Side-chain swaps in a minibinder against an SCP2 domain-containing protein

The target is an SCP2 domain-containing protein from Halobacteria.

Target sequence: MTDGEPVRRIEASIDKSDEELEDELPSLLDDIEGQTEELAREHPAVFGRMVNRMEGMDVAAFVSANPDTADQFQTLLWTGMNVLVERTPEVKEEIDDDITVNFTANDCPMKGHLEVDEETETVAGGAGHVDDPTLEISGPADVLVGLVTGNVDPIQGFMQQRYEMDGPVQKGTRLAPIMNTLSSNVPS

Starting binder sequence: SLRELRRRRKRKEVLQQFAFALYYLVVKGKDEDDLLDLLEEFKEDYPEFADDAEEVADEFIERFPGYIGRKLDDESWAELGEEFLEFYEAV

Predicted starting complex, target first:
């Protein structure tokens, strides 16, 4: 049985003002540290609302202000995505190539990566860069987070110049259906 | 029929991916020869849509000739993106 205190803490915090939440964010993230995977699996709607709430804050600011907060936010983001992949078996039908992406924020120190592996039919992401990426994606931190959460459409976002992408065009076009399938299955 | 609906979605998705790839190359400063190389590669991958892809490429080149083969400034990039979104959705 999951301890209910983290869920209650999250629910109380996401209803607060931006100023109040910014002040308590390090404490909130410390309270749920070590429980992010359990929260994502057992309380996906609450977990998703917390990530969306933080996405709507000034991401570049809170990442720049506190490295521990930045690390904990990335853990939330990538844990949420990796759990979503596990729960979206139809994404395997979209995997027809190997794709490795490095993400670089241009307004704060945030870096991430995503790996699509055709042989194992897996998608996984994490903090930091990997060697020899196929694609490099850069932009404001909130846009990059939105690409991962599904709140930024990758095609329209690129057309609107919200982010930049470098690499073989065919890899980019094969990534989009994978991300669309994942974002269509986000619990609310 | 359900099979025909799925075929129409696949056609639209694949041709939209192709249209986006054309747009991507133009944003990266590539020229018409690069666009035509992409078209030939697409036709090898999707021979069932080869005629459709050729039409998409022809319409793209006809509609956006002032952007192809050039380094775009920010304003030209914004103009291209707005015009391309309409093209992309109509594919």
């Amino acid at each position: 049985m999951t301890d209910g205190e983290p869920v209650r803490r999250i629910e109380a915090s996401i209803d607060k003002s931006d100023e109040e939440l910014e002040d308590e964010l390090p404490s909130l993230l410390d309270d749920i540290e070590g429980q992010t995977e359990e929260l994502a699996r057992e309380h996906p709607a609450v977990f998703g609302r917390m990530v969306n709430r933080m996405e709507g804050m000034d991401v570049a600011a809170f990442v720049s202000a506190n490295p521990d907060t930045a690390d904990q936010f990335q853990t939330l983001l990538w844990t949420g995505m990796n759990v979503l992949v596990e729960r979206t078996p139809e994404v395997k039908e979209e995997i027809d190539d190997d794709i490795t992406v490095n993400f670089t924020a241009n307004d704060c120190p945030m870096k991430g990566h995503l790996e699509v592996d055709e042989e194992t039919e897996t998608v996984a992401g994490g903090a930091g860069h990997v060697d020899d990426p196929t694609l490099e994606i850069s932009g404001p931190a909130d846009v990059l987070v939105g690409l991962v959460t599904g709140n930024v459409d990758p095609i329209q976002g690129f057309m609107q110049q919200r982010y930049e992408m470098d690499g073989p065009v065919q890899k980019g076009t094969r990534l989009a259906p994978i991300m669309n399938t994942l974002s269509s299955n986000v619990p609310s | 029929s359900l099979r025909e609906l799925r075929r129409r979605r696949k056609r639209k998705e694949v041709l939209q991916q192709f249209a986006f790839a054309l747009y991507y190359l133009v944003v990266k400063g590539k020229d018409e020869d690069d666009l035509l190389d992409l078209l030939e590669e697409f036709k090898e991958d999707y021979p069932e849509f080869a005629d459709d892809a050729e039409e998409v490429a022809d319409e793209f080149i006809e509609r956006f000739p002032g952007y192809i083969g050039r380094k775009l400034d920010d304003e030209s990039w914004a103009e291209l993106g707005e015009e391309f979104l309409e093209f992309y959705e109509a594919v």

Every structure and every effect on binding described here is computed rather than measured.

1. Binder Y24 rests against target F158, M165 and V169 and hydrogen-bonds to the backbone of M165 and G167, while binder E41 hydrogen-bonds to target Q170. How does a mutant with Y24F and E41F compare with the starting design? It probably underperforms it. Both phenylalanines keep the packing, but neither side chain can hydrogen-bond. The lost bonds are the likely cost, though the two swaps cannot be judged separately.

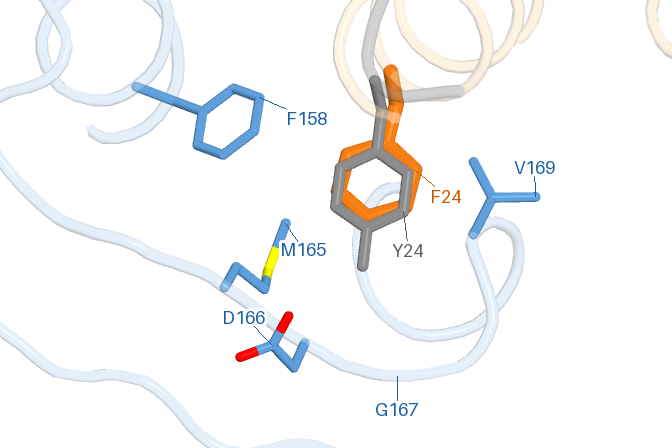
Y24F near target F158, M165, G167 and V169, with the old side chain gray, the new one orange and target residues blue. The close-ups each come from a single predicted structure, whose polar contacts are dashed; a bond that most other predictions lack is treated as absent in the text.

2. Is Y24H alone, which replaces the tyrosine bonded to the target backbone with a smaller polar ring, expected to increase affinity? No; a decrease is expected. The mutant cannot be placed reliably on the target, so there are no contacts to explain the result.

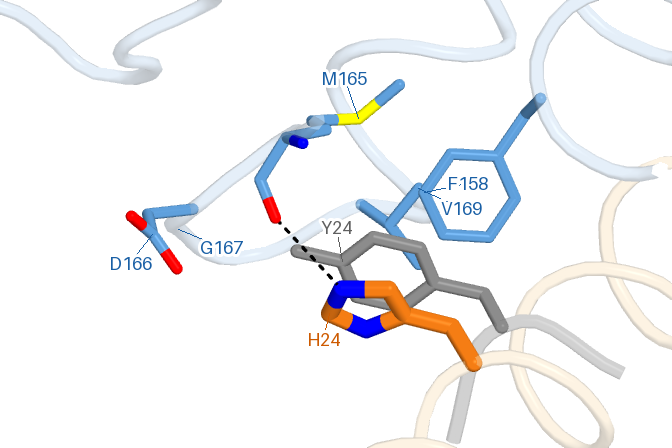
Y24H near target F158, M165, G167 and V169.

3. Binder F20 lies against target I155 and F158. Would F20E make a stronger or weaker binder? Much weaker, by prediction. No dependable binding arrangement emerges, but burying a carboxylate against these hydrophobic side chains would plausibly be costly.

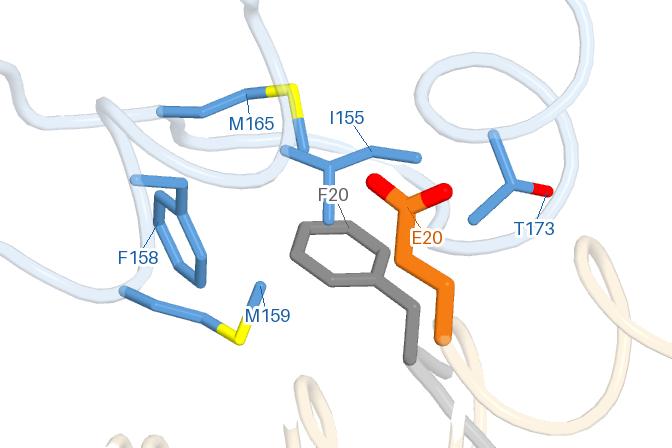
F20E near target I155, F158, M159 and T173.

4. Do F20N and Y24R, which replace the binder rings touching target I155, F158, M165 and V169, weaken the interaction? Yes, a large weakening is predicted. The binder's placement is again uncertain. Polar side chains probably cover this nonpolar surface poorly, though each swap's share is unknown.

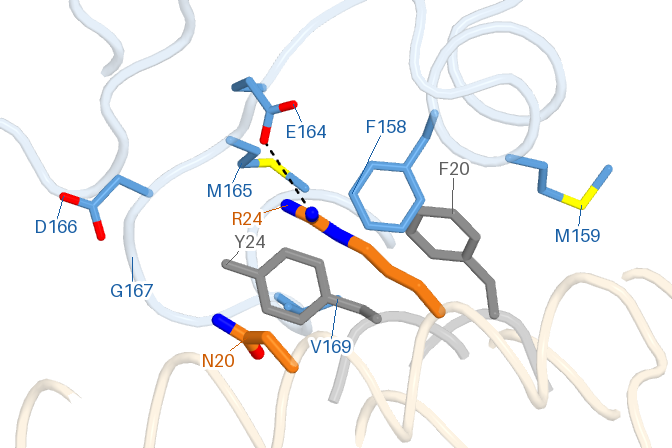
F20N and Y24R near target F158, M159, M165 and V169.

5. Binder L85, on helix 4, touches target M159. How does L85Q compare with the starting design? It probably outperforms it by a wide margin, and becomes the best design so far. Q85 trades the M159 contact for a hydrogen bond to target Q156. Elsewhere, the backbone of binder A78 bonds to target Q161, binder L25 replaces A21 against target V169, and binder Q17 moves from target T173 to P177. An amide seems to suit this polar neighbor, and the adjustments around it may also help. Later mutants carry L85Q.

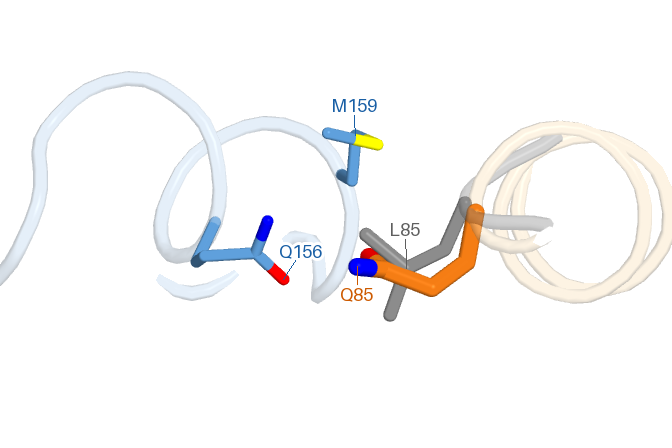
L85Q near target Q156 and M159.

6. Binder Y23 touches target F158 and M159, while Y24 keeps its packing and now bonds to the target backbone only at G167. Are Y23F and Y24H expected to increase affinity? No; a large decrease is expected. Both new rings keep their packing partners and binder L38 reaches target Q170, but the G167 bond disappears. That loss is a plausible cause, although Y23F may contribute.

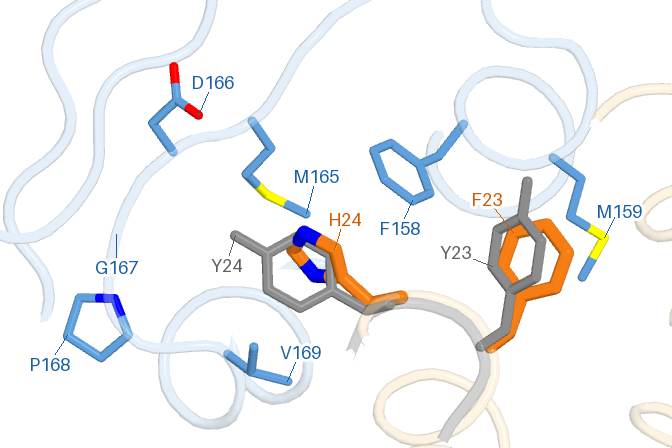
Y23F and Y24H near target F158, M159, M165, G167 and V169.

7. In the best design so far, binder F20 touches target I155, F158 and T173, and the backbone of binder A78 bonds to target Q161. Would F20L with A78V give a stronger or weaker binder? The prediction is much weaker. L20 keeps I155 and T173 but loses F158, and V78 only grazes Q161. Binder L25, K28 and W77 also lose contacts. Leucine may lack the ring's reach, but either swap could be responsible.

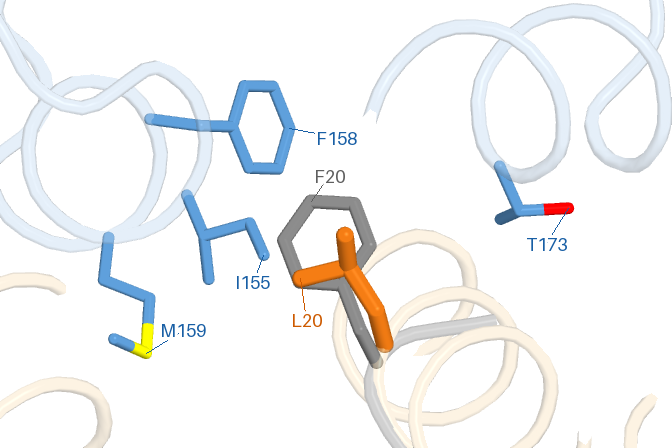
F20L near target I155, F158, M159 and T173.

8. Binder Q17 touches target P177, and binder Y24 spans target F158, M165 and V169 while bonding to G167. Do Q17T and Y24Q weaken the interaction? Yes, the computed weakening is large. T17 touches target T173 instead, and Q24 loses M165 and G167. Binder K28 takes up a bond to G167 but gives up its bond to M165 and its salt bridge with target D166. A flexible amide probably cannot fill the ring's place, though Q17T may share the blame.

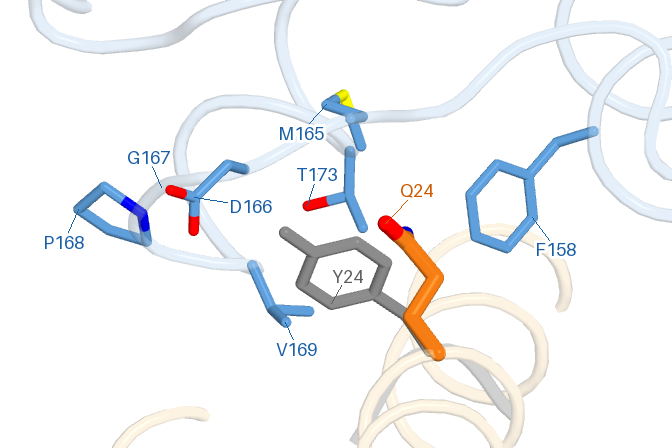
Y24Q near target F158, M165, D166, G167 and V169.

9. On helix 2, binder E41 hydrogen-bonds to target Q170, and binder D45 forms a salt bridge with target R174. How does E41Q with D45N compare with the best design so far? It probably underperforms it badly. Q41 still bonds to Q170, but N45 has no lasting contact and the binder shifts on the target. Negative charge on this helix may help position it near R174.

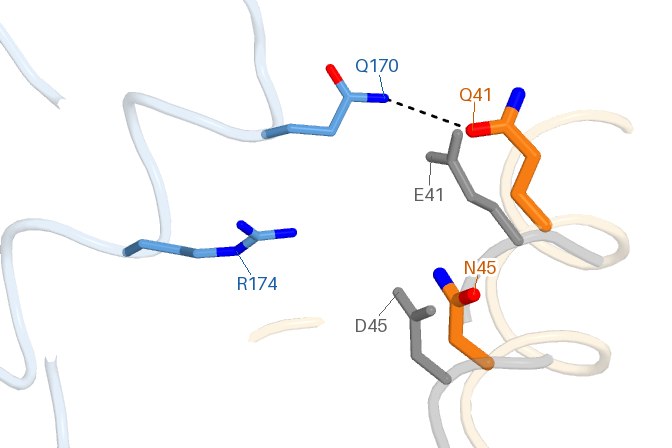
E41Q and D45N near target Q170 and R174.

10. Binder F20 covers target I155, F158 and T173, while binder G81 just brushes target M159. Are F20V and G81F expected to increase affinity? No; a steep drop is expected. V20 loses T173, and F81 settles against target M159 and Q160. Despite some new contacts elsewhere, binder V27 and W77 leave target F158, and binder A78 loses its bond to target Q161. Moving bulk from one helix to another may disturb the fit around F158.

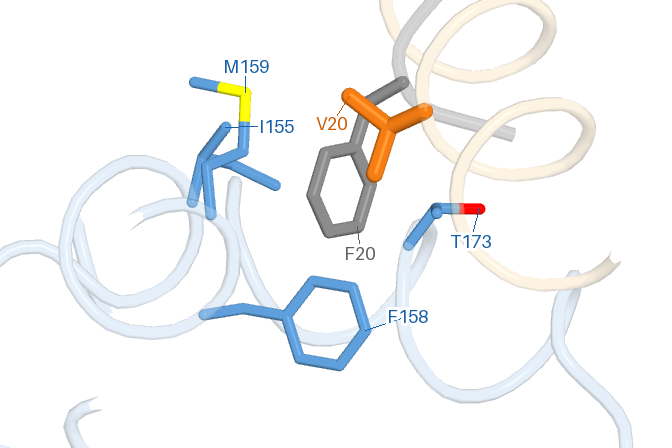
F20V near target I155, F158, M159 and T173.

11. With L85Q in place, binder Y24 bonds to target G167 and lies against F158, M165 and V169. Would Y24H alone now give a stronger or weaker binder? Much weaker, as modelled. H24 keeps the packing partners but bonds to the backbone of M165 instead, and binder A78 loses its bond to target Q161. A ring with just any hydrogen bond seems insufficient; tyrosine's longer reach to G167 probably matters.

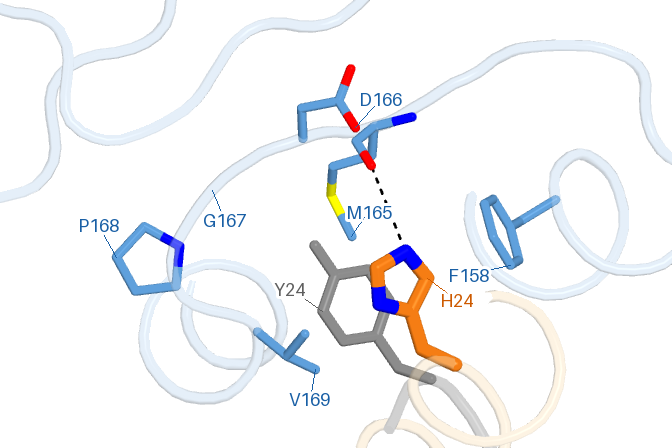
Y24H near target F158, M165, G167, P168 and V169.

12. Does F20P, replacing the helix 1 ring that meets target I155, F158 and T173, weaken the interaction? Yes, it is predicted to weaken it greatly. P20 retains only I155. Binder A21 and L38 gain contacts, but V27 and W77 come away from target F158, and L25 from target V169. The missing ring is the likely cause, and proline may also strain the helix.

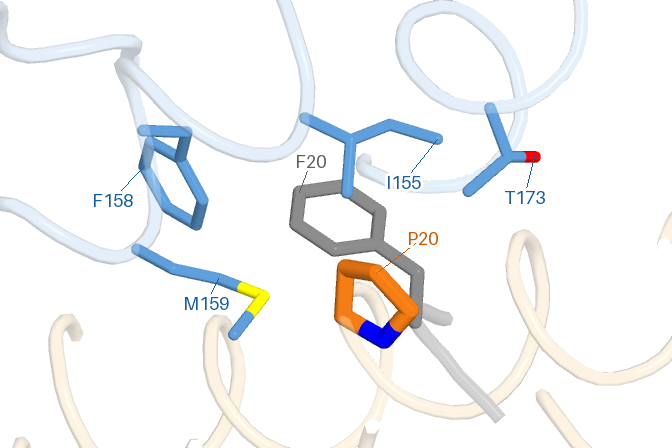
F20P near target I155, F158, M159 and T173.

13. On helix 4, binder D74 scarcely reaches target Q161, and binder W77 lies against target F158 and Q161. How does D74R with W77R compare with the best design so far? It probably outperforms it, and both swaps are carried forward. Both arginines lie against Q161 and hydrogen-bond with it, in R74's case through a backbone bond, while binder A78 loses its own. R77 no longer touches F158 but forms a salt bridge with target E164. Long, positive side chains appear to suit this polar, acidic patch, though neither swap can be credited alone.

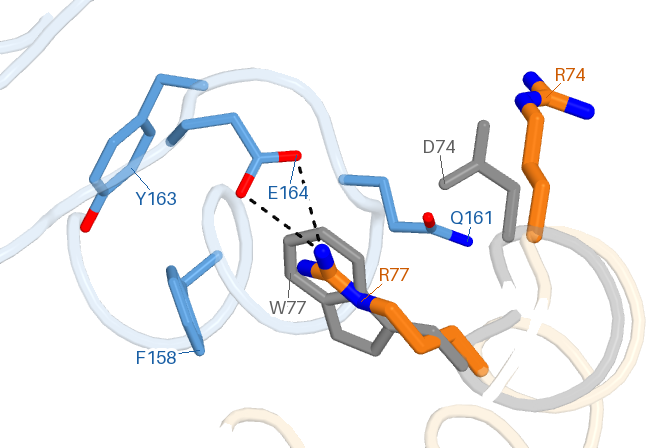
D74R and W77R near target F158, Q161, Y163 and E164.

14. Binder Q17 touches target P177, and binder D45 pairs with target R174. Are Q17M and D45N expected to increase affinity? No; essentially no change is expected, and the swaps are not kept. M17 only skims target T173, and N45 finds no stable partner. The R174 salt bridge may be dispensable in this design, unless Q17M compensates in a way the contacts do not show. This cautions against blaming D45N alone for mutant 9.

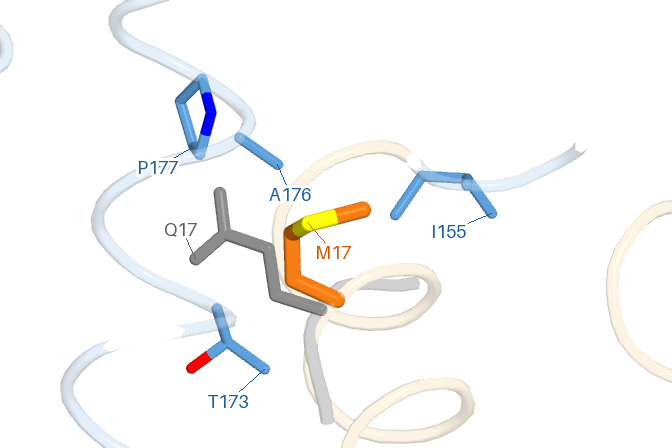
Q17M near target I155, T173, A176 and P177.

15. Binder F20 now touches target I155 and F158, and binder F84 touches target M159. Would F20A with F84L give a stronger or weaker binder? Far weaker, by prediction. L84 still meets M159, but A20 reaches only I155. Binder V27 also loses F158, and binder R77 stops packing against target Q161. Uncovering F158 is a likely cost, though F84L may add to it.

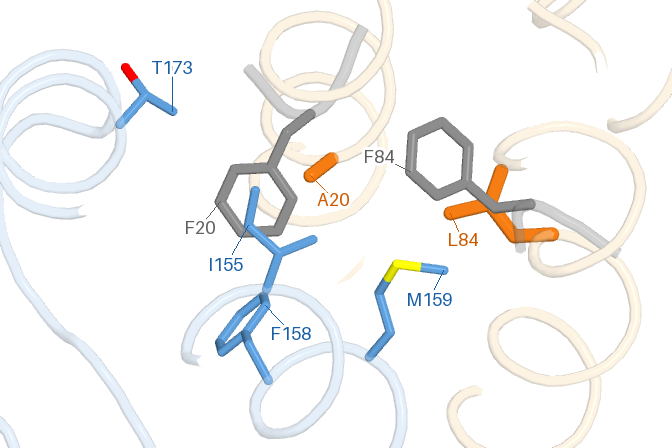
F20A and F84L near target I155, F158, M159 and T173.

The best design overall is mutant 13, which carries D74R, W77R and L85Q. It is predicted to bind far better than the starting design, and its interface is modelled with confidence.

Final binder sequence: SLRELRRRRKRKEVLQQFAFALYYLVVKGKDEDDLLDLLEEFKEDYPEFADDAEEVADEFIERFPGYIGRKLDRESRAELGEEFQEFYEAV

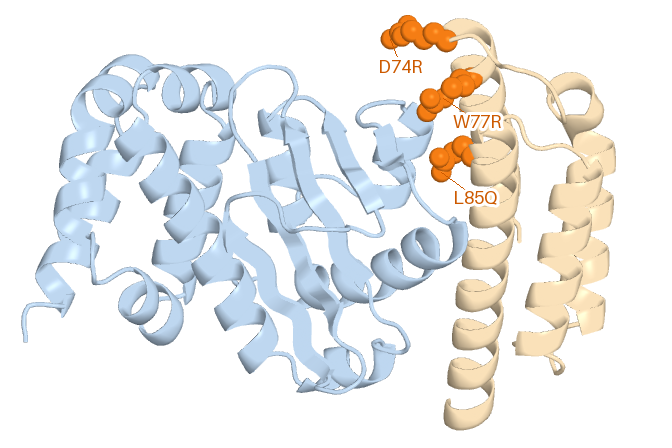
The final complex, with the target pale blue, the binder pale orange and the side chains changed by D74R, W77R and L85Q as orange spheres.

The predictions favor a binder that covers the target's hydrophobic I155, F158, M159, M165 and V169 with aromatic side chains. On binder helix 1, they favor phenylalanine at 20 and tyrosine at 24, whose ring packs while its hydroxyl reaches the target backbone. Binder Y23, L25, V27, F84 and Y88 complete the cover, and K28 pairs with target D166, though none of these is tested alone.

Around that core, the predictions favor polar side chains on helix 4: glutamine at 85 for target Q156, and arginines at 74 and 77 together for target Q161 and E164. They argue against smaller, charged or helix-breaking residues at binder position 20, against replacing Y24 even with another ring, and against neutralizing binder E41 and D45 together.